Nanobody variants against tRNA 2-thiouridine synthesizing protein A

The target is tRNA 2-thiouridine synthesizing protein A from Micrococcales: MTVHIDGGDLGCARLLVLLRDRARELAPGTVVHLTTSDPVAPVDLPAWCRLTGHRYLGPVPDGPPPATYAVEVVAGARATDPERPWHLAAGGAADG

The starting binder is a nanobody (VHH): QVQLQESGGGLVQPGGSLRLSCAASGFSVSHYVMSWVRQAPGEGREWVSDIFASGGFPFYADSVKGRFTIARDNVKNTLYLLMDSLKSDDTAVYYCARQRPGSDEEGDEYYAHWGQGTQVTVSS

A model of the two together, with the target as the first chain:
């Protein structure tokens, strides 16, 4: 099942609020296609997915213009551990 | 040349407030997800907060939620952490960091660049 959100000219901050609100309504496994003109979307969407636990699927090559990105709704998203939401590239997470 | 310089740390009593700054150069803070991360003596690093490139969707660790505020000034190219109601458990070196954009395939490389850190000490 695929759901489409037309972000239009909304800034990515507002697009993420729309995505958050829609994800509450959608069954796990639903793929959301977000269309947006905001150039920071490919920066913010993966980061939002990492923090919330939803799955970033990346750009949709044949999606509606100007750019469309896909996110999969995951059950229990947002339940990521706030103390370990990330790994450090230079051995930080492995240091005790 | 990407550089991050933290400042604003110091000694403060419990219940006190501090404002940390992170001056960025070599890139625009509005183009990346920026983070605060802290490390207490003898402990691992603890994520504190993110501010997204879009600027309007901050996330906070549960341990600081309601007490800390991340903010950004795009004109000064500077990231802030406003810390209120400080506790002894907040004693740490605080770092700002720039997240690496958008790769699930790199998994372990969330931060490309770090500042040198600023010490915050909360004690009576």
């Amino acid at each position: 099942m695929t759901v489409h959100i037309d972000g239009g000219d909304l800034g990515c901050a507002r697009l993420l609020v729309l995505l958050r609100d829609r994800a509450r309504e959608l069954a796990p496994g639903t793929v959301v296609h977000l269309t947006t003109s905001d150039p920071v979307a490919p920066v913010d969407l993966p980061a939002w997915c990492r923090l919330t636990g939803h799955r970033y699927l990346g750009p949709v090559p044949d999606g509606p213009p100007p750019a469309t990105y896909a996110v999969e709704v995951v059950a229990g998203a947002r339940a990521t551990d706030p103390e370990r939401p990330w790994h450090l590239a230079a051995g930080g997470a492995a240091d005790g | 040349q990407v550089q991050l310089q933290e400042s604003g740390g110091g000694l403060v009593q419990p219940g006190g407030s501090l404002r940390l700054s992170c001056a960025a150069s070599g890139f625009s803070v509005s183009h990346y997800v920026m983070s605060w991360v802290r490390q207490a003596p003898g402990e691992g690093r603890e994520w504190v907060s993110d501010i997204f490139a879009s600027g309007g969707f901050p996330f906070y660790a549960d341990s600081v939620k309601g007490r800390f505020t991340i903010a950004r000034d795009n004109v000064k190219n500077t990231l802030y952490l406003l810390m209120d109601s400080l506790k002894s458990d907040d004693t740490a070196v605080y770092y700002c960091a720039r997240q690496r954009p958008g790769s699930d395939e790199e998994g372990d490389e969330y931060y490309a660049h770090w500042g040198q850190g600023t010490q915050v000490t909360v004690s009576s």

The site centres on a helical surface of the target that includes A13, L16, D44, A47, W48, R50 and L51. In the starting complex, the binder's CDR2 loop covers much of this surface, while its CDR3 loop reaches target R50 and W86. All structures and binding outcomes here are computed predictions, not measurements. Numbering is sequential along each chain and follows no antibody scheme. Every swap is in the binder, and each mutant is compared with its parent, the best design up to that point.

The predicted effect of G102N on binding is neutral. In CDR3, G102 only grazes target P42 and P46, whereas the asparagine rests against target Y56 in a shifted pose. The added contact brings no clear advantage, and the parent is kept.

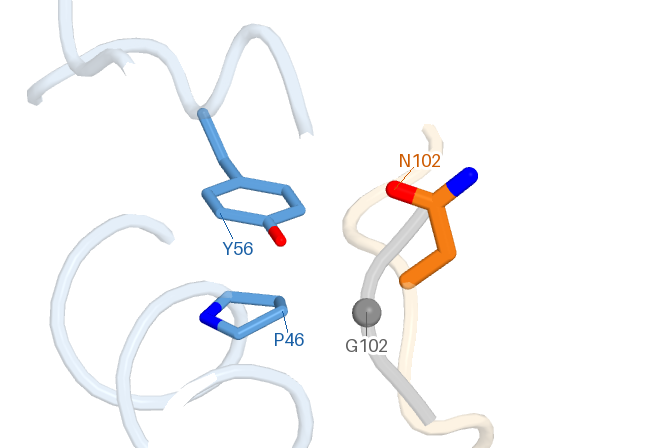
G102N near target P46 and Y56, with the parent overlaid on the new pose (old side chain gray, new orange, target residues blue). Here and below, any dashes link polar atoms that lie close in one sampled model; the text follows the consensus of the predictions, so the two can differ.

With H31K+G102N, predicted binding gets better. K31 in CDR1 brushes target V43 as the histidine does, and N102 lies at the fringe of target P46 and Y56. The pose shifts, and the backbone of binder E105 gains a hydrogen bond to target R50. Since G102N alone is neutral, H31K appears to matter, alone or together with it, perhaps through the changed pose. This mutant becomes the parent.

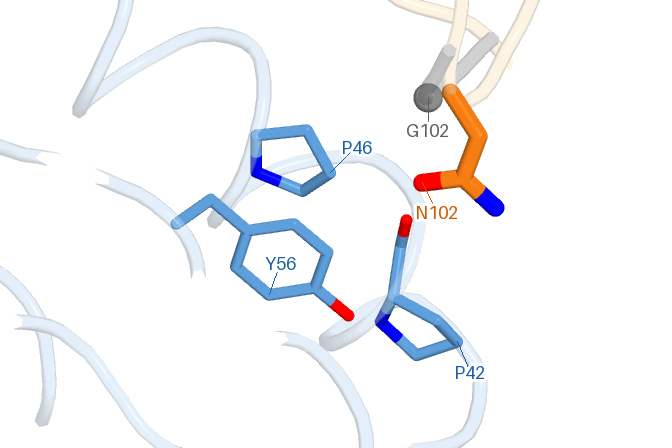
G102N in the double mutant, with target P42, P46 and Y56.

For the S54Y+F59W mutant, binding is expected to deteriorate sharply. In the parent, S54 sits against target C12 and A13 and hydrogen bonds to target D44 and the A13 backbone, while F59 lies against target W48, L51, T52 and T80. The mutant cannot be placed reliably on the target. Larger rings may crowd these CDR2 positions, but the two effects cannot be separated, and neither swap is kept.

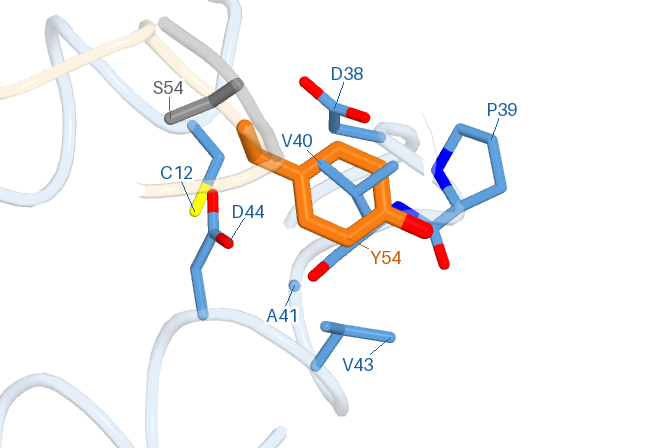
S54Y overlaid on the parent's pose, near target C12, V40, V43 and D44.

The prediction for F57Q+Q99F+Y111F is greatly reduced binding. The parent's F57 meets target L16 and V17, its Q99 skims target A47, and its Y111 has no stable partner. No dependable complex emerges for the mutant. A polar glutamine may suit the nonpolar patch poorly, though either CDR3 swap could also be responsible. The parent stands.

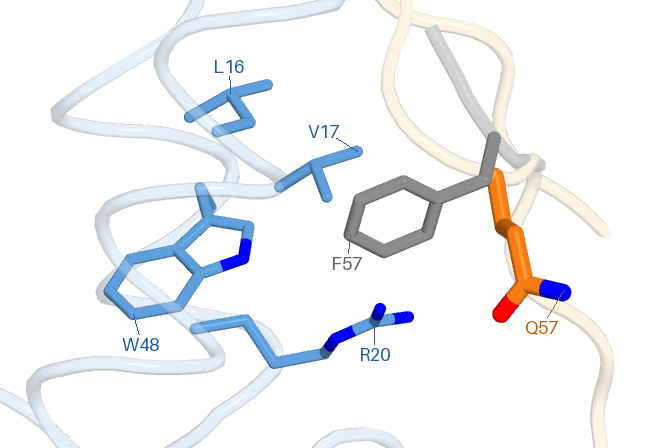
F57Q overlaid on the parent's pose, near target L16, V17, R20 and W48.

In the modelling, G56D+Q99D+D104F binds far less favorably than the parent. Binder G56, Q99 and D104 make only marginal contact with target A13, A47 and R50, respectively, and the mutant's placement is uncertain, so contacts do not explain the loss. New carboxylates near the interface, or the loss of a flexible glycine, could be costly. All three swaps are dropped.

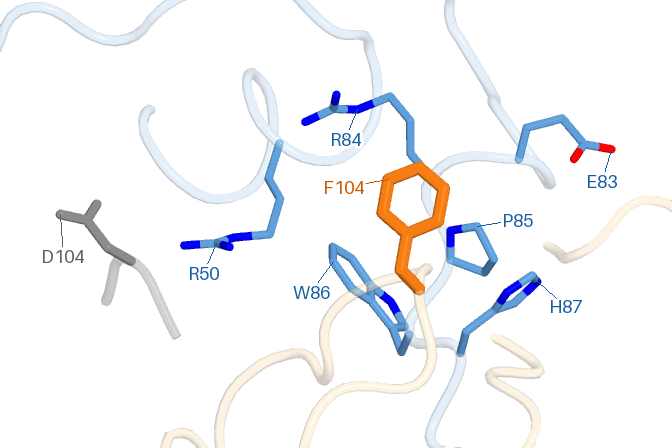
D104F overlaid on the parent's pose, near target R50, P85, W86 and H87.

The computed effect of F57L+E105Q is neutral. In a shifted pose, L57 preserves the contacts with target L16 and V17 and adds target R20. Q105 keeps the hydrogen bond to target R50, which uses the binder's backbone. This suggests that neither an aromatic ring at 57 nor a negative charge at 105 is essential. The parent is unchanged.

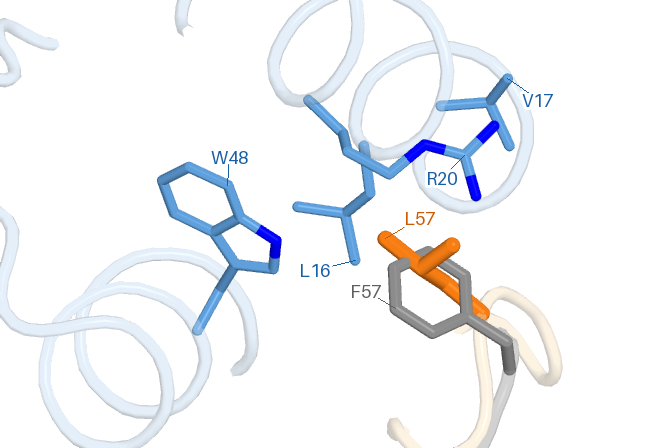
F57L with target L16, V17, R20 and W48.

When it comes to Y111F alone, predicted binding gets worse. The swap removes only a hydroxyl, and neither residue holds a steady contact with the target, so there is no direct explanation. The pose does shift, and the hydroxyl may help to shape CDR3. Y111 is retained.

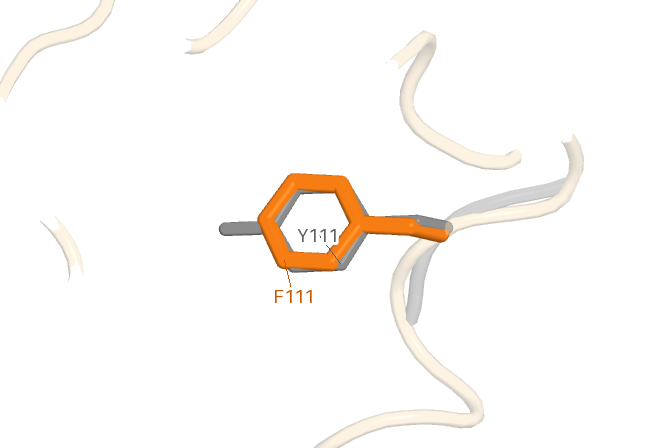
Y111F with the parent overlaid on the new pose and no target residue close enough to draw.

For the D104T mutant, binding is predicted to improve. D104 only skirts target R50, whereas T104 settles against Y56 and L57 on a target strand. An uncharged side chain with a methyl group plausibly suits that surface better than a carboxylate. As the pose shifts, binder V33, F57 and F59 gain contacts with target D44, A13 and W86, respectively. Binder D50 and F57 lose target L51 and L16, and the S54 side chain loses its hydrogen bond to target D44. D104T is carried forward.

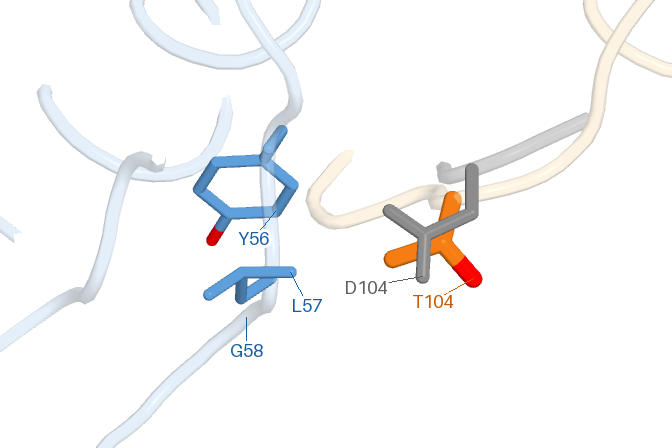
D104T near target Y56, L57 and G58, with the parent overlaid on the new pose.

The prediction for N102W is essentially unchanged binding. In this parent, N102 touches target P42 and Y56, with a backbone-to-backbone hydrogen bond to the first and a side-chain one to the second. Tryptophan instead spreads over target P46, Y56, L57 and G58. In the shifted pose, binder S54 regains its bond to target D44 but loses the one to A13, and binder V33 and F59 part from target D44 and L88. Broader packing seems to offset the losses and no more, so N102 stays.

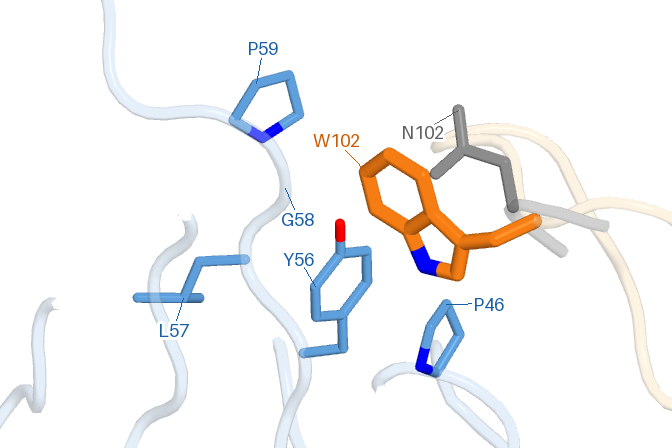
N102W near target P46, Y56, L57 and G58, with the parent overlaid on the new pose.

As modelled, F52T binds far less favorably than the parent. F52 nests among target L16, D44, A47, W48 and L51, and the mutant has no trustworthy binding arrangement. Threonine is probably too small and polar to fill this largely hydrophobic hollow. This single swap marks F52 as a likely anchor, and the parent is kept.

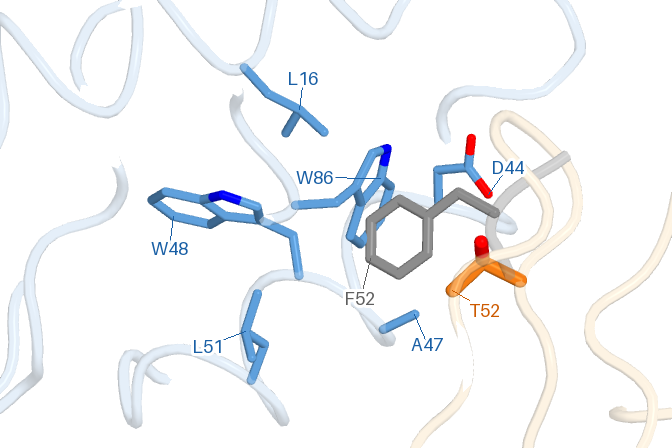
F52T with target L16, D44, A47, W48 and L51.

The predicted effect of F57M+P58T+Y110R is strongly positive. M57 keeps the phenylalanine's contacts with target A13 and W86 and also reaches target L16, perhaps because its nonpolar chain is flexible. T58, like the proline, is peripheral to target W86, and it also grazes H87. Y110 contacts target P46, A47 and R50 and hydrogen bonds to the backbone of the first two, whereas R110 lies against R50 alone, despite their like charges.

Elsewhere, binder Q99 and the S103 backbone gain hydrogen bonds to target R50, and S54 trades its bond to target A13 for one to D44. Binder N102 and T104 lose packing against target Y56 and L57, respectively. Better engagement of target R50 may underlie the gain, but no single swap can be credited. All three enter the parent.

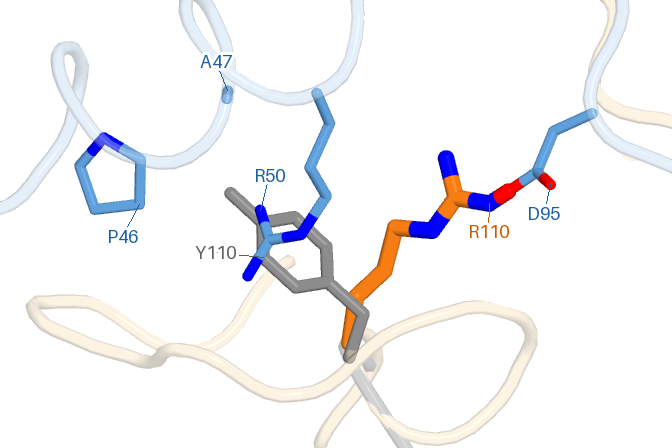
Y110R with target P46, A47, R50 and D95.

With Y32L+A53E, predicted binding gets much worse. Y32 is marginal to target V43, while A53 fits against target V40 and hydrogen bonds through its backbone to target D44. The mutant's position is unresolved. Glutamate would bring bulk and negative charge close to that aspartate, a plausible cause, although Y32L may contribute. Neither swap is kept.

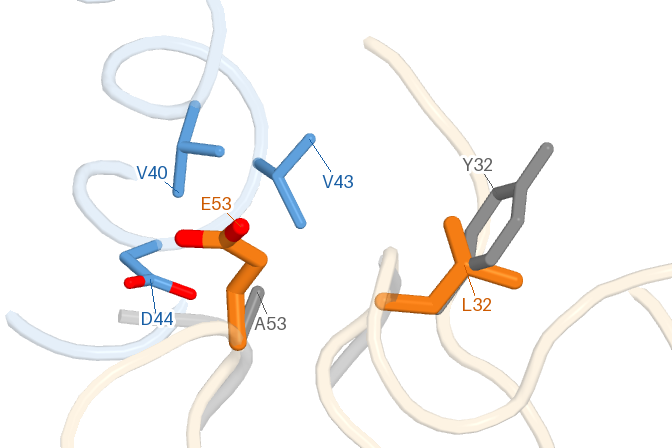
Y32L+A53E overlaid on the parent's pose, near target V40, V43 and D44.

For the M57K+R110D mutant, binding is expected to deteriorate severely. Lysine puts a charge where M57 meets nonpolar target A13, L16 and W86. Aspartate might seem a better partner for target R50, but it is much shorter than the arginine it replaces. With no reliable complex, the cause remains open, and the parent stands.

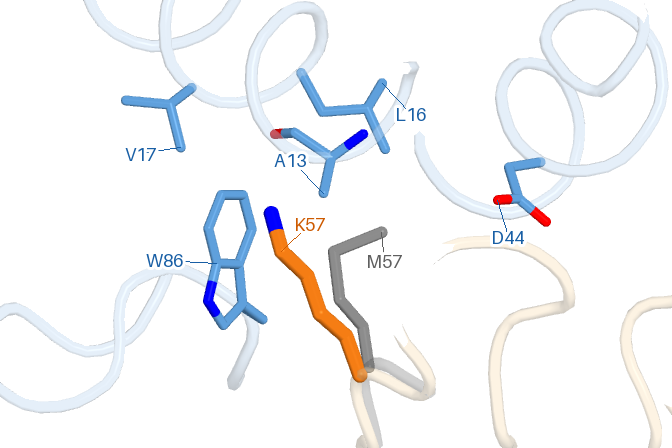
M57K overlaid on the parent's pose, near target A13, L16, V17 and W86.

The prediction for Y32K+E105D+R110Q is reduced binding. K32 still brushes target V43, D105 keeps the backbone hydrogen bond to target R50, and Q110 lies against that arginine without the like charge. Binder F59 loses contact with target L88. These small changes do not clearly explain the decline, but removing the apparent repulsion yields no net benefit in this combination. The swaps are dropped.

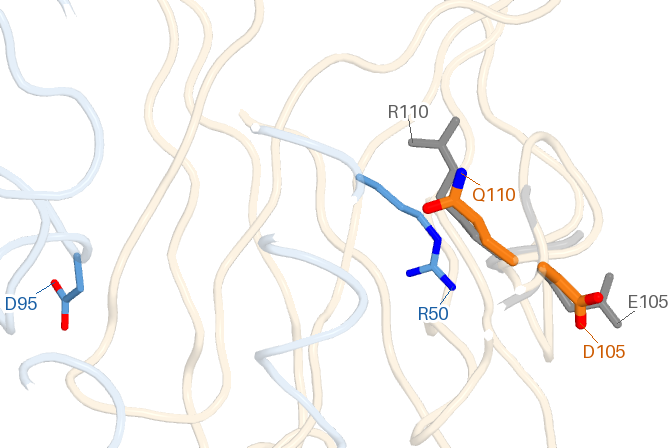
E105D+R110Q with target R50 and D95.

In the modelling, K31I+A53H+R110K binds far less favorably than the parent. The original residues sit by target V43, V40 and R50, respectively, and the mutant finds no well-defined placement. Histidine, like glutamate, may be too large for position 53, whose backbone bonds to target D44, though neither is tested alone. The parent is retained.

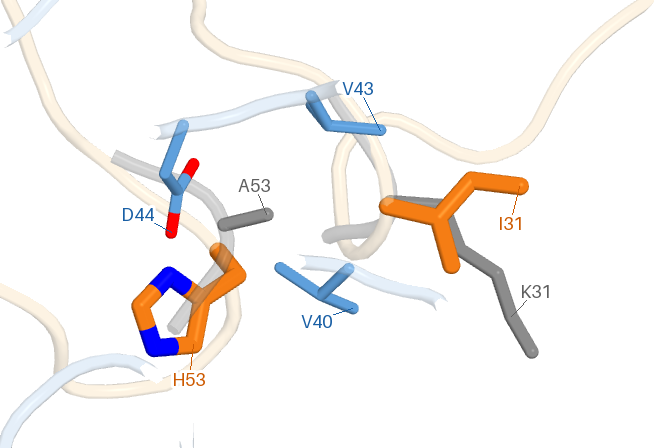
K31I+A53H overlaid on the parent's pose, near target V40, V43 and D44.

The computed effect of F52L+R110A is strongly negative. L52 touches only target D44, giving up L16, A47, W48 and L51. A110 still meets target R50, and binder T104 regains target L57, but the salt bridge from binder D62 to target R78 is lost. Together with F52T, this suggests that position 52 needs a large ring as well as hydrophobicity, although R110A may share the blame. Neither swap is kept.

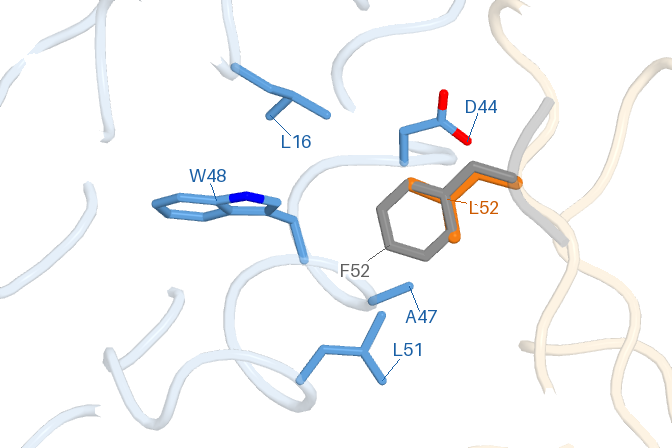
F52L with target L16, D44, A47, W48 and L51.

The best design overall carries H31K+F57M+P58T+G102N+D104T+Y110R. Its interface is modelled with confidence, and its predicted binding is far better than that of the starting nanobody.

Its sequence is: QVQLQESGGGLVQPGGSLRLSCAASGFSVSKYVMSWVRQAPGEGREWVSDIFASGGMTFYADSVKGRFTIARDNVKNTLYLLMDSLKSDDTAVYYCARQRPNSTEEGDERYAHWGQGTQVTVSS

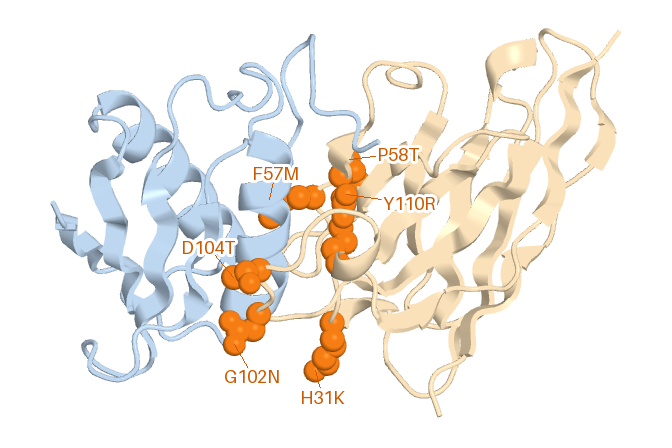
The final complex, with the target pale blue, the binder pale orange and side chains that differ from the start as orange spheres.

The predictions favor a binder anchored by CDR2, with phenylalanine at 52 filling the hollow among target L16, A47, W48 and L51. Beside it they favor small residues, A53 and S54, that hydrogen bond to target D44. A nonpolar side chain at 57 suits target A13, L16 and W86, and binder F59 covers target L51, W86, H87 and L88. Binder V33 and W47 extend the packing, and D62 pairs with target R78.

In CDR3, the predictions favor threonine over aspartate at 104, against target Y56, and tyrosine over phenylalanine at 111. The preferred design also hydrogen bonds to target R50 through Q99 and the backbone at 103 and 105, and tolerates arginine at 110. Position 102 accepts either asparagine or tryptophan. The clearest thing to avoid is a smaller side chain at 52. On the weaker evidence of combined swaps, the predictions also disfavor bulk at 53 or 54 and polar or charged residues at 57.